Mutating a nanobody against an Mrr-like domain protein

The target is the restriction system protein Mrr-like N-terminal domain-containing protein from Pseudomonadota.

Target sequence: MSHKAVLQQWVLEALAAHGGKADRLTVAKHIWHARGRELEGTDLFYTWQYDMSWAASELRKLGQLKPANAGPAGVWELSGDGPSLF

Starting nanobody, numbered sequentially along the chain: QVQLVESGGALVQPGGSLRLSCAASGFISGYNVNSWYRQAPGKEREWVAAIGDGTDSTSYEDSVKGRFTISRDDARNTVYLQMNSLKPEDTAVYYCARLVISGTRFSYYWGQGTQVTVSS

Folding the sequences together gives this model.
């Protein structure tokens, strides 16, 4: 999985674990807690917080995150509540 | 497909305890986050707690911290919400949800809800 796809997935995981909405710091703390060992072994160790912010921007382009101005400043939020119940 | 069925909702007195269960059937590969949400009459649905894939990845809404505990029994494919020190403000329909992440996409799966009533 490319660095691009990895950080996008990890941002989604972090948001999911916090009710679908979290500020950037909360997302960063989650990723470090969950993936810190993986990060330490790669060049991502030096860039991952920058790449994380870039990943959020890409997810917005894909429609997976709400637009930056749709809610409180600095808060990242998953788009929609998903499909209807089974 | 994943189907979720909540159980354990009841009428309890303030200060009481209740344990909700969310039994899942089926499997979807990917990172799975199990959550509880609740909705009181006339209010928007609000997130309560989540437990992620892997160990020790739990989080709680501030109003329930210290009173509610989310847990998981993988052998039974079941998620629990232990609710202690219940207050009238906890009265709501509680929904179990699963958010499944695969690559750069996600999907929500919802249960039908279970009623919790805390009488004052």
């Amino acid at each position: 999985m490319s660095h691009k796809a990895v950080l996008q997935q990890w941002v989604l995981e972090a948001l999911a674990a916090h009710g679908g909405k979290a500020d950037r710091l909360t997302v960063a703390k989650h990723i470090w807690h969950a993936r810190g060992r993986e990060l330490e072994g790669t060049d991502l160790f030096y860039t991952w917080q920058y790449d994380m912010s870039w990943a959020a921007s890409e997810l917005r382009k894909l429609g997976q995150l709400k637009p930056a101005n749709a809610g409180p400043a600095g808060v990242w939020e998953l788009s929609g509540d998903g499909p209807s119940l089974f | 497909q994943v189907q979720l069925v909540e159980s354990g909702g009841a009428l309890v007195q303030p200060g009481g305890s209740l344990r909700l269960s969310c039994a899942a059937s089926g499997f979807i590969s990917g990172y799975n986050v199990n959550s509880w949400y609740r909705q009181a009459p006339g209010k928007e649905r609000e997130w309560v707690a989540a437990i992620g894939d892997g160990t020790d990845s739990t989080s709680y809404e501030d109003s329930v911290k210290g009173r509610f505990t989310i847990s998981r029994d993988d052998a039974r494919n079941t998620v629990y919400l232990q609710m202690n020190s219940l207050k009238p403000e906890d009265t709501a329909v509680y929904y179990c949800a699963r958010l499944v992440i695969s690559g750069t996409r996600f999907s929500y799966y919802w249960g039908q809800g279970t009623q919790v009533t805390v009488s004052s």

All structures and mutation effects here come from computation, and none is measured by experiment.

1. What do the nanobody mutations Ile101His and Phe106Asn do in CDR3? Prediction: Computed binding goes down sharply, and the starting design remains the parent. In the parent, Ile101 rests against target Leu12 and Glu13, and Phe106 against target Leu12, Gln64 and Leu78. The mutant cannot be placed reliably on the target. Polar side chains probably cover these leucines poorly, though the two effects cannot be separated.

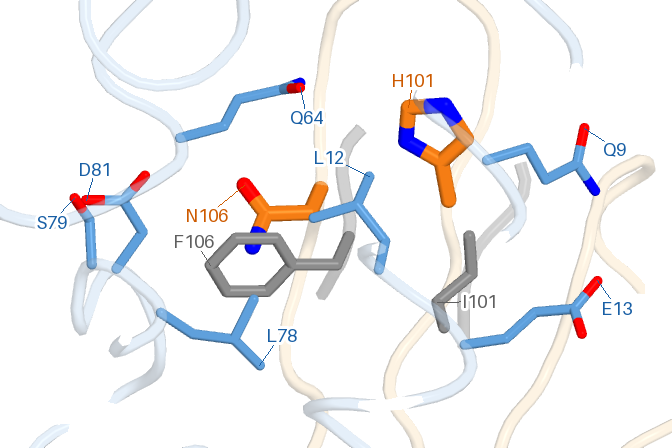
Ile101His and Phe106Asn near target Leu12, Glu13, Gln64 and Leu78, with old side chains gray, new ones orange and target residues blue. Dashes in these pictures mark polar contacts in a single prediction; the text goes by what most predictions agree on, which may be fewer bonds.

2. How does a mutant with Tyr31His in CDR1, Ala50Trp in CDR2 and Tyr109Ile in CDR3 fare? Prediction: It underperforms badly in silico and is dropped. The parent's Tyr31 touches target Glu13 and its Ala50 meets target Ala17, while Tyr109 has no lasting contact. Tryptophan may be too large for the space beside that target helix, but no dependable model of the complex emerges to confirm it.

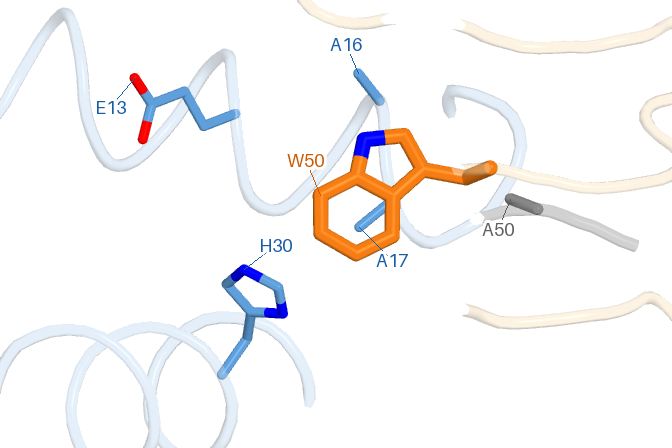
Ala50Trp beside target Glu13, Ala16, Ala17 and His30.

3. What follows from Val33Leu in CDR1 with Ile101Leu and Tyr109His in CDR3? Prediction: Computed binding falls steeply, so the parent stays. Val33 originally lies against target Ala16, and Ile101 against Leu12 and Glu13 of the same helix. The mutant's placement is uncertain. Both new leucines preserve hydrophobic character, which suggests that shape matters too, although Tyr109His may contribute.

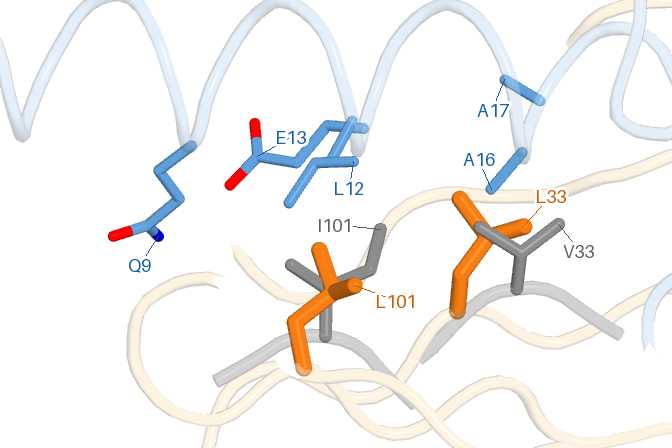
Val33Leu and Ile101Leu with target Leu12, Glu13, Ala16 and Ala17.

4. What if Ala50Trp is paired with Ile101Pro? Prediction: The pair underperforms the parent by a wide margin in silico and is discarded. It replaces the residues that meet target Ala17, Leu12 and Glu13, and no trustworthy arrangement results. Tryptophan could crowd the helix and proline could distort CDR3, but neither is tested alone.

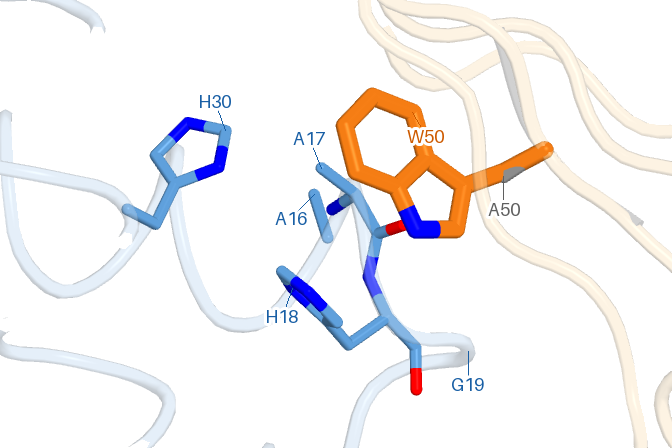
Ala50Trp overlaid on the parent's pose, near target Ala16, Ala17, His18 and Gly19.

5. Does the design respond to Asp56Gln in CDR2 with Leu99Tyr and Thr104Leu in CDR3? Prediction: Computed binding is essentially unchanged, and the parent is kept. Position 56 makes no stable contact either way. Tyr99 retains the contact with target Ala16 and reaches Leu78, while Leu104 stays on target Gln8 and adds a hydrogen bond from its backbone to Gln64. Nanobody Tyr37 also bonds to the backbone of target Gly19. The extra contacts bring no net predicted benefit.

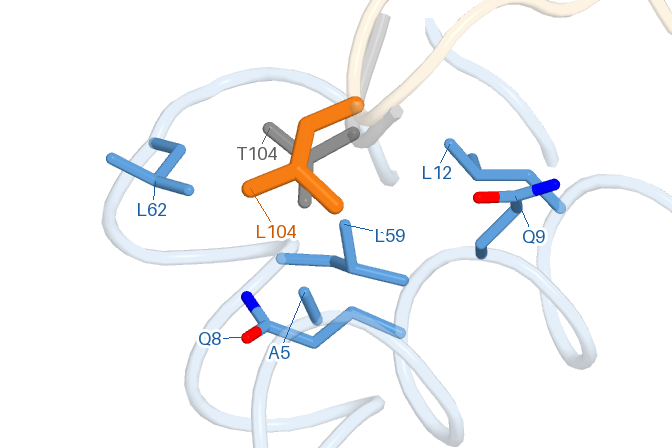
Thr104Leu among target Gln8, Leu12, Leu59 and Leu62.

6. Where do Tyr31Asn in CDR1 and Phe106Tyr and Tyr108Arg in CDR3 take the design? Prediction: Computed binding goes down, and the mutant is set aside. Asn31 stays against target Glu13 and adds a hydrogen bond to it. Tyr106 keeps phenylalanine's packing and bonds to the backbone of target Ser79. Arg108, however, gives up tyrosine's contact with target Asp81 and only grazes Leu78 and Gly80. No salt bridge appears despite the opposite charges, and the lost packing may outweigh the new bonds.

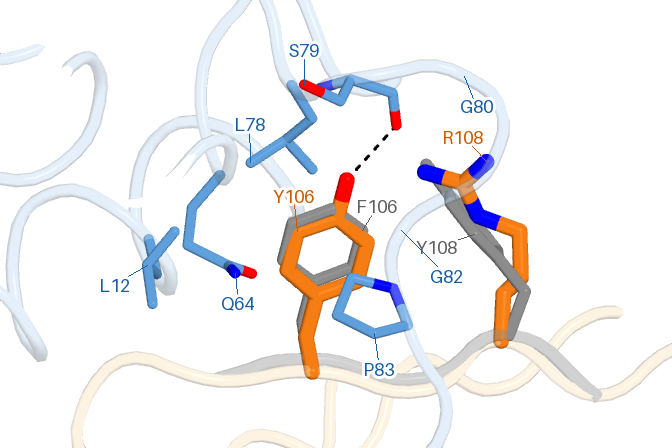
Phe106Tyr and Tyr108Arg near target Leu12, Gln64, Leu78, Ser79 and Gly80.

7. What is the effect of two positive charges, Tyr31Arg and Ile101Lys? Prediction: There is a large drop in computed binding, leaving the parent in place. Both original residues touch target Glu13, so charge pairing looks plausible, yet the mutant finds no convincing orientation. Ile101 also covers target Leu12, a job for which lysine is probably ill suited.

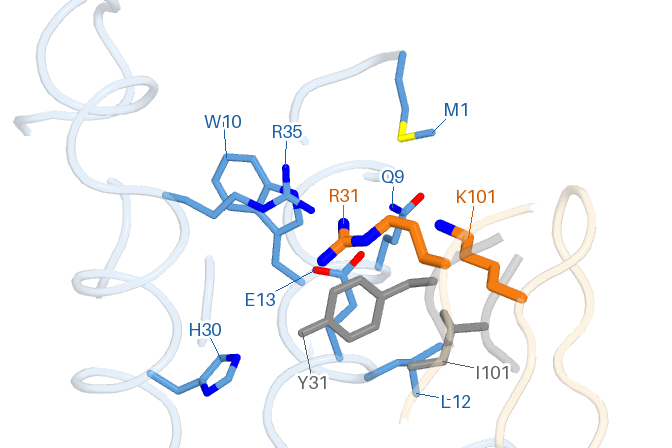
Tyr31Arg and Ile101Lys overlaid on the parent's pose, near target Gln9, Leu12, Glu13 and Arg35.

8. How do Phe106Met and Tyr109Lys in CDR3 compare with the parent? Prediction: The mutant performs about equally in silico and is not adopted. Met106 holds on to target Leu12 and Leu78 but loses Gln64, and position 109 still has no steady partner. Elsewhere, nanobody Tyr31 gains a hydrogen bond to target His30, and nanobody Arg45 and Tyr95 meet target Leu85. A flexible hydrophobic side chain seems able to stand in for the ring at 106.

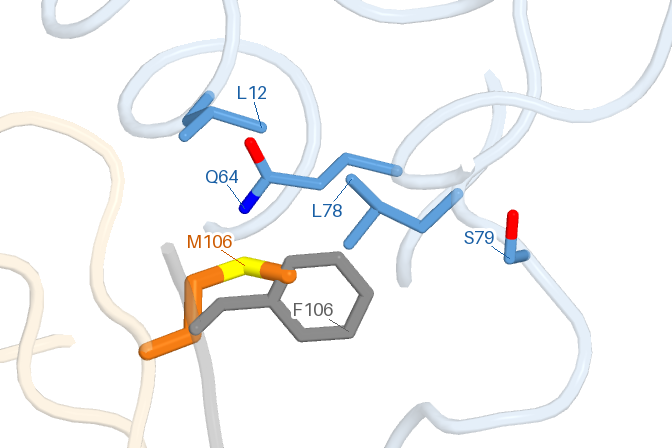
Phe106Met with target Leu12, Gln64, Leu78 and Ser79.

9. What happens with Ile101Tyr and Arg105Thr, both in CDR3? Prediction: Computed binding goes far down, and neither is kept. The parent's Arg105 only brushes target Leu12 and Gln64, whereas Ile101 sits against Leu12 and Glu13. A poor fit of the larger ring at 101 is therefore the likelier cause, but the mutant's contacts cannot be assigned with confidence.

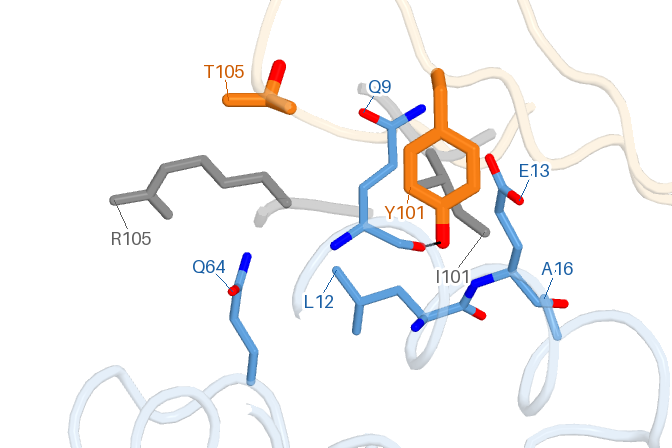
Ile101Tyr and Arg105Thr beside target Leu12, Glu13 and Gln64.

10. What comes of the smaller side chains in Asp53Ser and Asp56Gly in CDR2 and Thr104Gly in CDR3? Prediction: This mutant underperforms in silico, so the parent stands. Positions 53 and 56 have no persistent contacts before or after. Gly104 loses threonine's packing against target Gln8 and merely skims Leu12, Leu59 and Gln64, while nanobody Tyr108 comes off target Asp81. Glycine may both remove useful surface and loosen the loop.

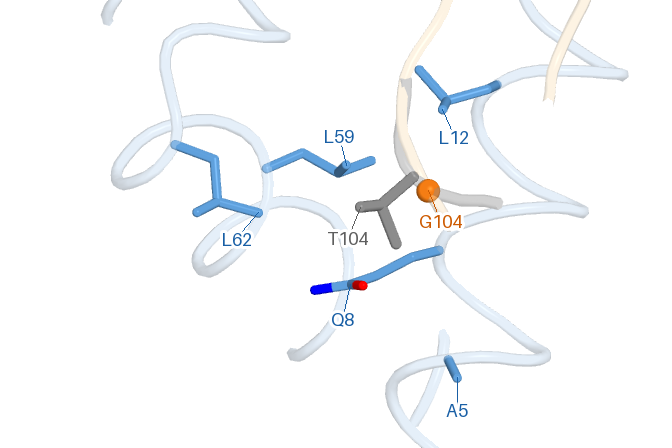
Thr104Gly near target Gln8, Leu12, Leu59 and Leu62.

11. How does CDR3 take Ile101Trp, Phe106Thr and Tyr108Asn together? Prediction: Computed binding declines, and the parent is retained. The three original residues cover target Leu12, Glu13, Gln64, Leu78 and Asp81, and the mutant's model is too uncertain to show what replaces those contacts. Extra bulk at 101 apparently cannot compensate for two aromatic rings becoming small polar groups.

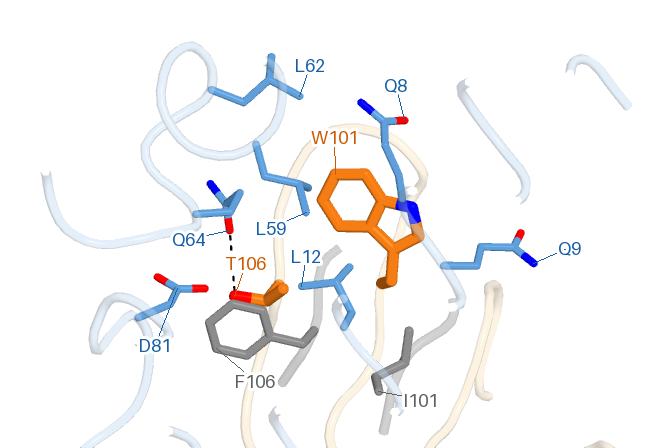
Ile101Trp and Phe106Thr with target Gln9, Leu12, Gln64 and Asp81.

12. What do Tyr31Asn, Ser59Leu and Thr104Ile, one in each CDR, add up to? Prediction: The combination underperforms in silico and is not carried forward. Asn31 adds a hydrogen bond to target Glu13. Ile104 extends from target Gln8 to Ala5 and Leu62, with a backbone bond to Gln64, and nanobody Tyr37 and Ile101 pick up target Gly19 and Gln9, respectively. Leu59 touches target Ala17 and His18 but cannot make serine's hydrogen bond to the Ala17 backbone. That loss may cost more than the additions return.

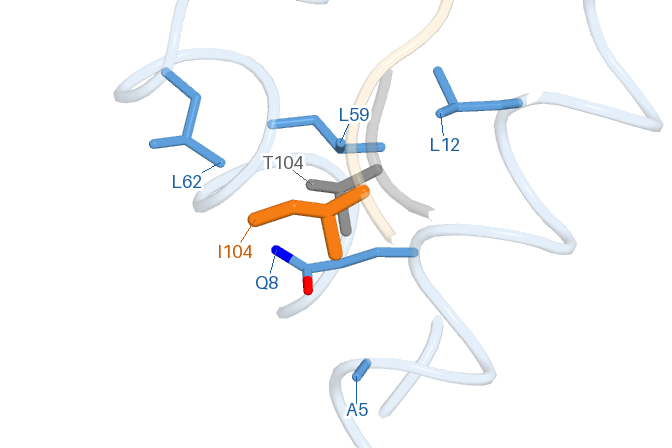
Thr104Ile among target Ala5, Gln8, Leu59 and Leu62.

13. Which way do Ala50Ile in CDR2 and Phe106His in CDR3 move the design? Prediction: Computed binding goes down, and the parent continues unchanged. Ile50 still meets target Ala17, but nanobody Ser59 loses its bond to that residue's backbone. His106 keeps target Leu78 and forms hydrogen bonds with Gln64 and the Ser79 backbone, yet lets go of Leu12. Either the uncovered leucine or the broken serine bond could explain the decline.

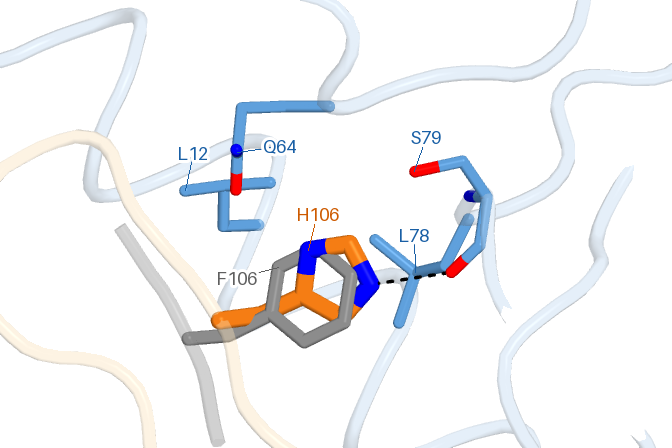
Phe106His beside target Leu12, Gln64, Leu78 and Ser79.

14. What if CDR2 receives Gly52Thr and Ser57Ile? Prediction: Computed binding goes up, and this mutant becomes the parent. Gly52 has no steady contact, whereas Thr52 reaches target Glu13. Ser57 only grazes target His30, whereas Ile57 lies across His30, His33 and Ala34. Nanobody Val33, Arg45 and Ile101 also gain contacts with target Glu13, Pro83 and Gln9, respectively. A branched hydrophobic side chain plausibly suits the rings and methyl group on this second helix, though the gain belongs to the pair.

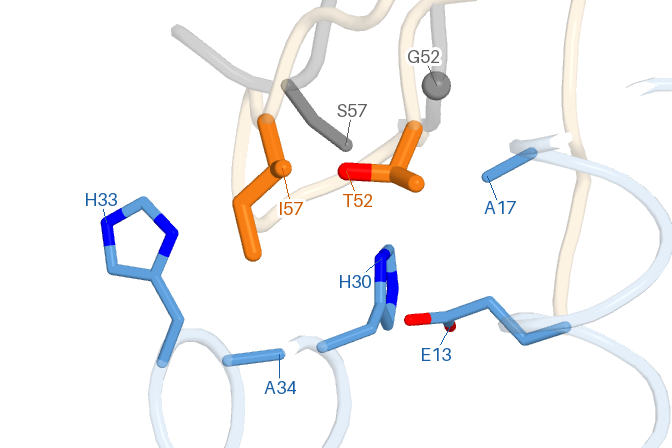
Gly52Thr and Ser57Ile with target Glu13, His30, His33 and Ala34.

15. How does this parent respond to Tyr31Asn in CDR1 with Leu99Ile and Phe106Tyr in CDR3? Prediction: The mutant outperforms it in silico, and all three mutations are carried forward. Position 31 makes only glancing contact before and after, and Ile99 stays on target Ala16. Tyr106 preserves the packing against target Leu12, Gln64 and Leu78, and bonds to the backbones of Gln64, Ser79 and Gly80, where Phe106 has only a bond from its own backbone to Gln64. Nanobody Thr104 gains target Leu59, Leu62 and a backbone bond to Gln64, while Val33 and Thr52 leave target Glu13 and Trp110 leaves target Pro83. Mutant 6 shares Tyr31Asn and Phe106Tyr, which casts suspicion on its Tyr108Arg, although the parent and position 99 also differ.

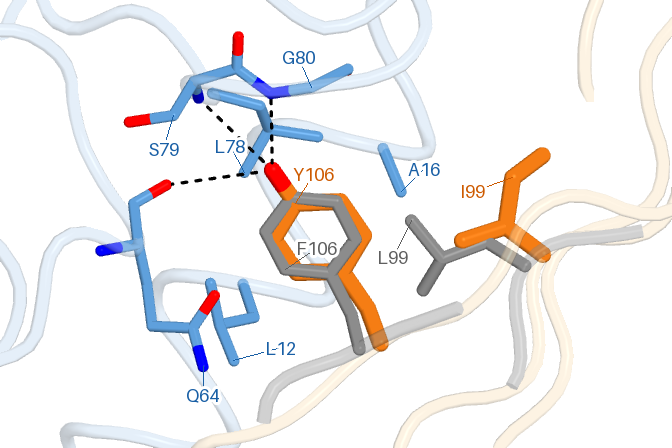
Leu99Ile and Phe106Tyr near target Leu12, Ala16, Gln64, Leu78, Ser79 and Gly80.

16. What results from the larger side chains of Val33Phe and Ser35Leu in CDR1 and Tyr106Trp in CDR3? Prediction: Computed binding goes down heavily, so the parent is kept. Phe33 adds target Glu13 to Ala16 and Ala17. Leu35 trades a faint touch on target Ala16 for Gly19, which nanobody Tyr37 also engages. Trp106 still covers target Leu12 and Leu78 and bonds to Gln64, but tyrosine's bonds to the target backbone disappear. Nanobody Gly103 loses its bond to target Gln9, and Thr104 loses target Leu62 and Gln64. The added bulk may push CDR3 out of position.

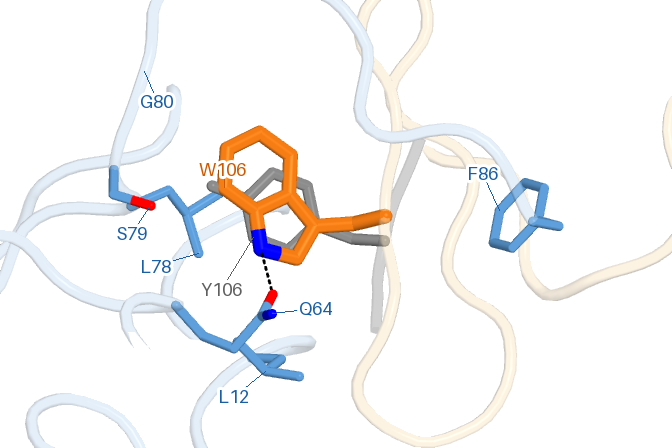
Tyr106Trp with target Leu12, Gln64, Leu78, Ser79 and Gly80.

The best design overall is mutant 15, which carries Tyr31Asn, Gly52Thr, Ser57Ile, Leu99Ile and Phe106Tyr. It far outperforms the starting nanobody in silico, and its interface is modelled with confidence.

Final sequence: QVQLVESGGALVQPGGSLRLSCAASGFISGNNVNSWYRQAPGKEREWVAAITDGTDITSYEDSVKGRFTISRDDARNTVYLQMNSLKPEDTAVYYCARIVISGTRYSYYWGQGTQVTVSS

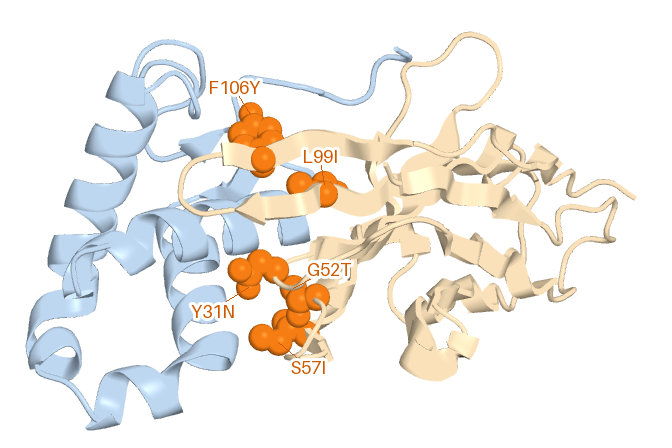
The final complex, with the target pale blue, the nanobody pale orange and the side chains that differ from the start as orange spheres.

What does this target want from a binder? The predictions favor compact hydrophobic side chains along the target helix bearing Leu12, Glu13, Ala16 and Ala17, supplied by nanobody Val33, Ala50, Ile99 and Ile101. At the end of that helix, framework Trp47 covers target His18 and Gly19, and the small, polar Ser59 bonds to target His18 and the Ala17 backbone. Nanobody Ile57, introduced alongside Thr52, extends the packing to target His30, His33 and Ala34.

In CDR3, they favor a side chain at 106 that covers both target Leu12 and Leu78, with tyrosine also able to bond to the nearby backbone. Gly103 and Thr104 hold the loop through backbone bonds to target Gln9 and Gln64. Position 104 appears to need a side chain against target Gln8, and Tyr108 lays an aromatic ring against target Leu78 and Asp81.

The predictions argue against replacing Ile101, enlarging positions 33 or 50, breaking the Ser59 bond or removing the ring at 108. Every mutant doing so underperforms in silico, though always with other mutations present. They also give no reason to add contacts at the expense of existing packing and backbone hydrogen bonds.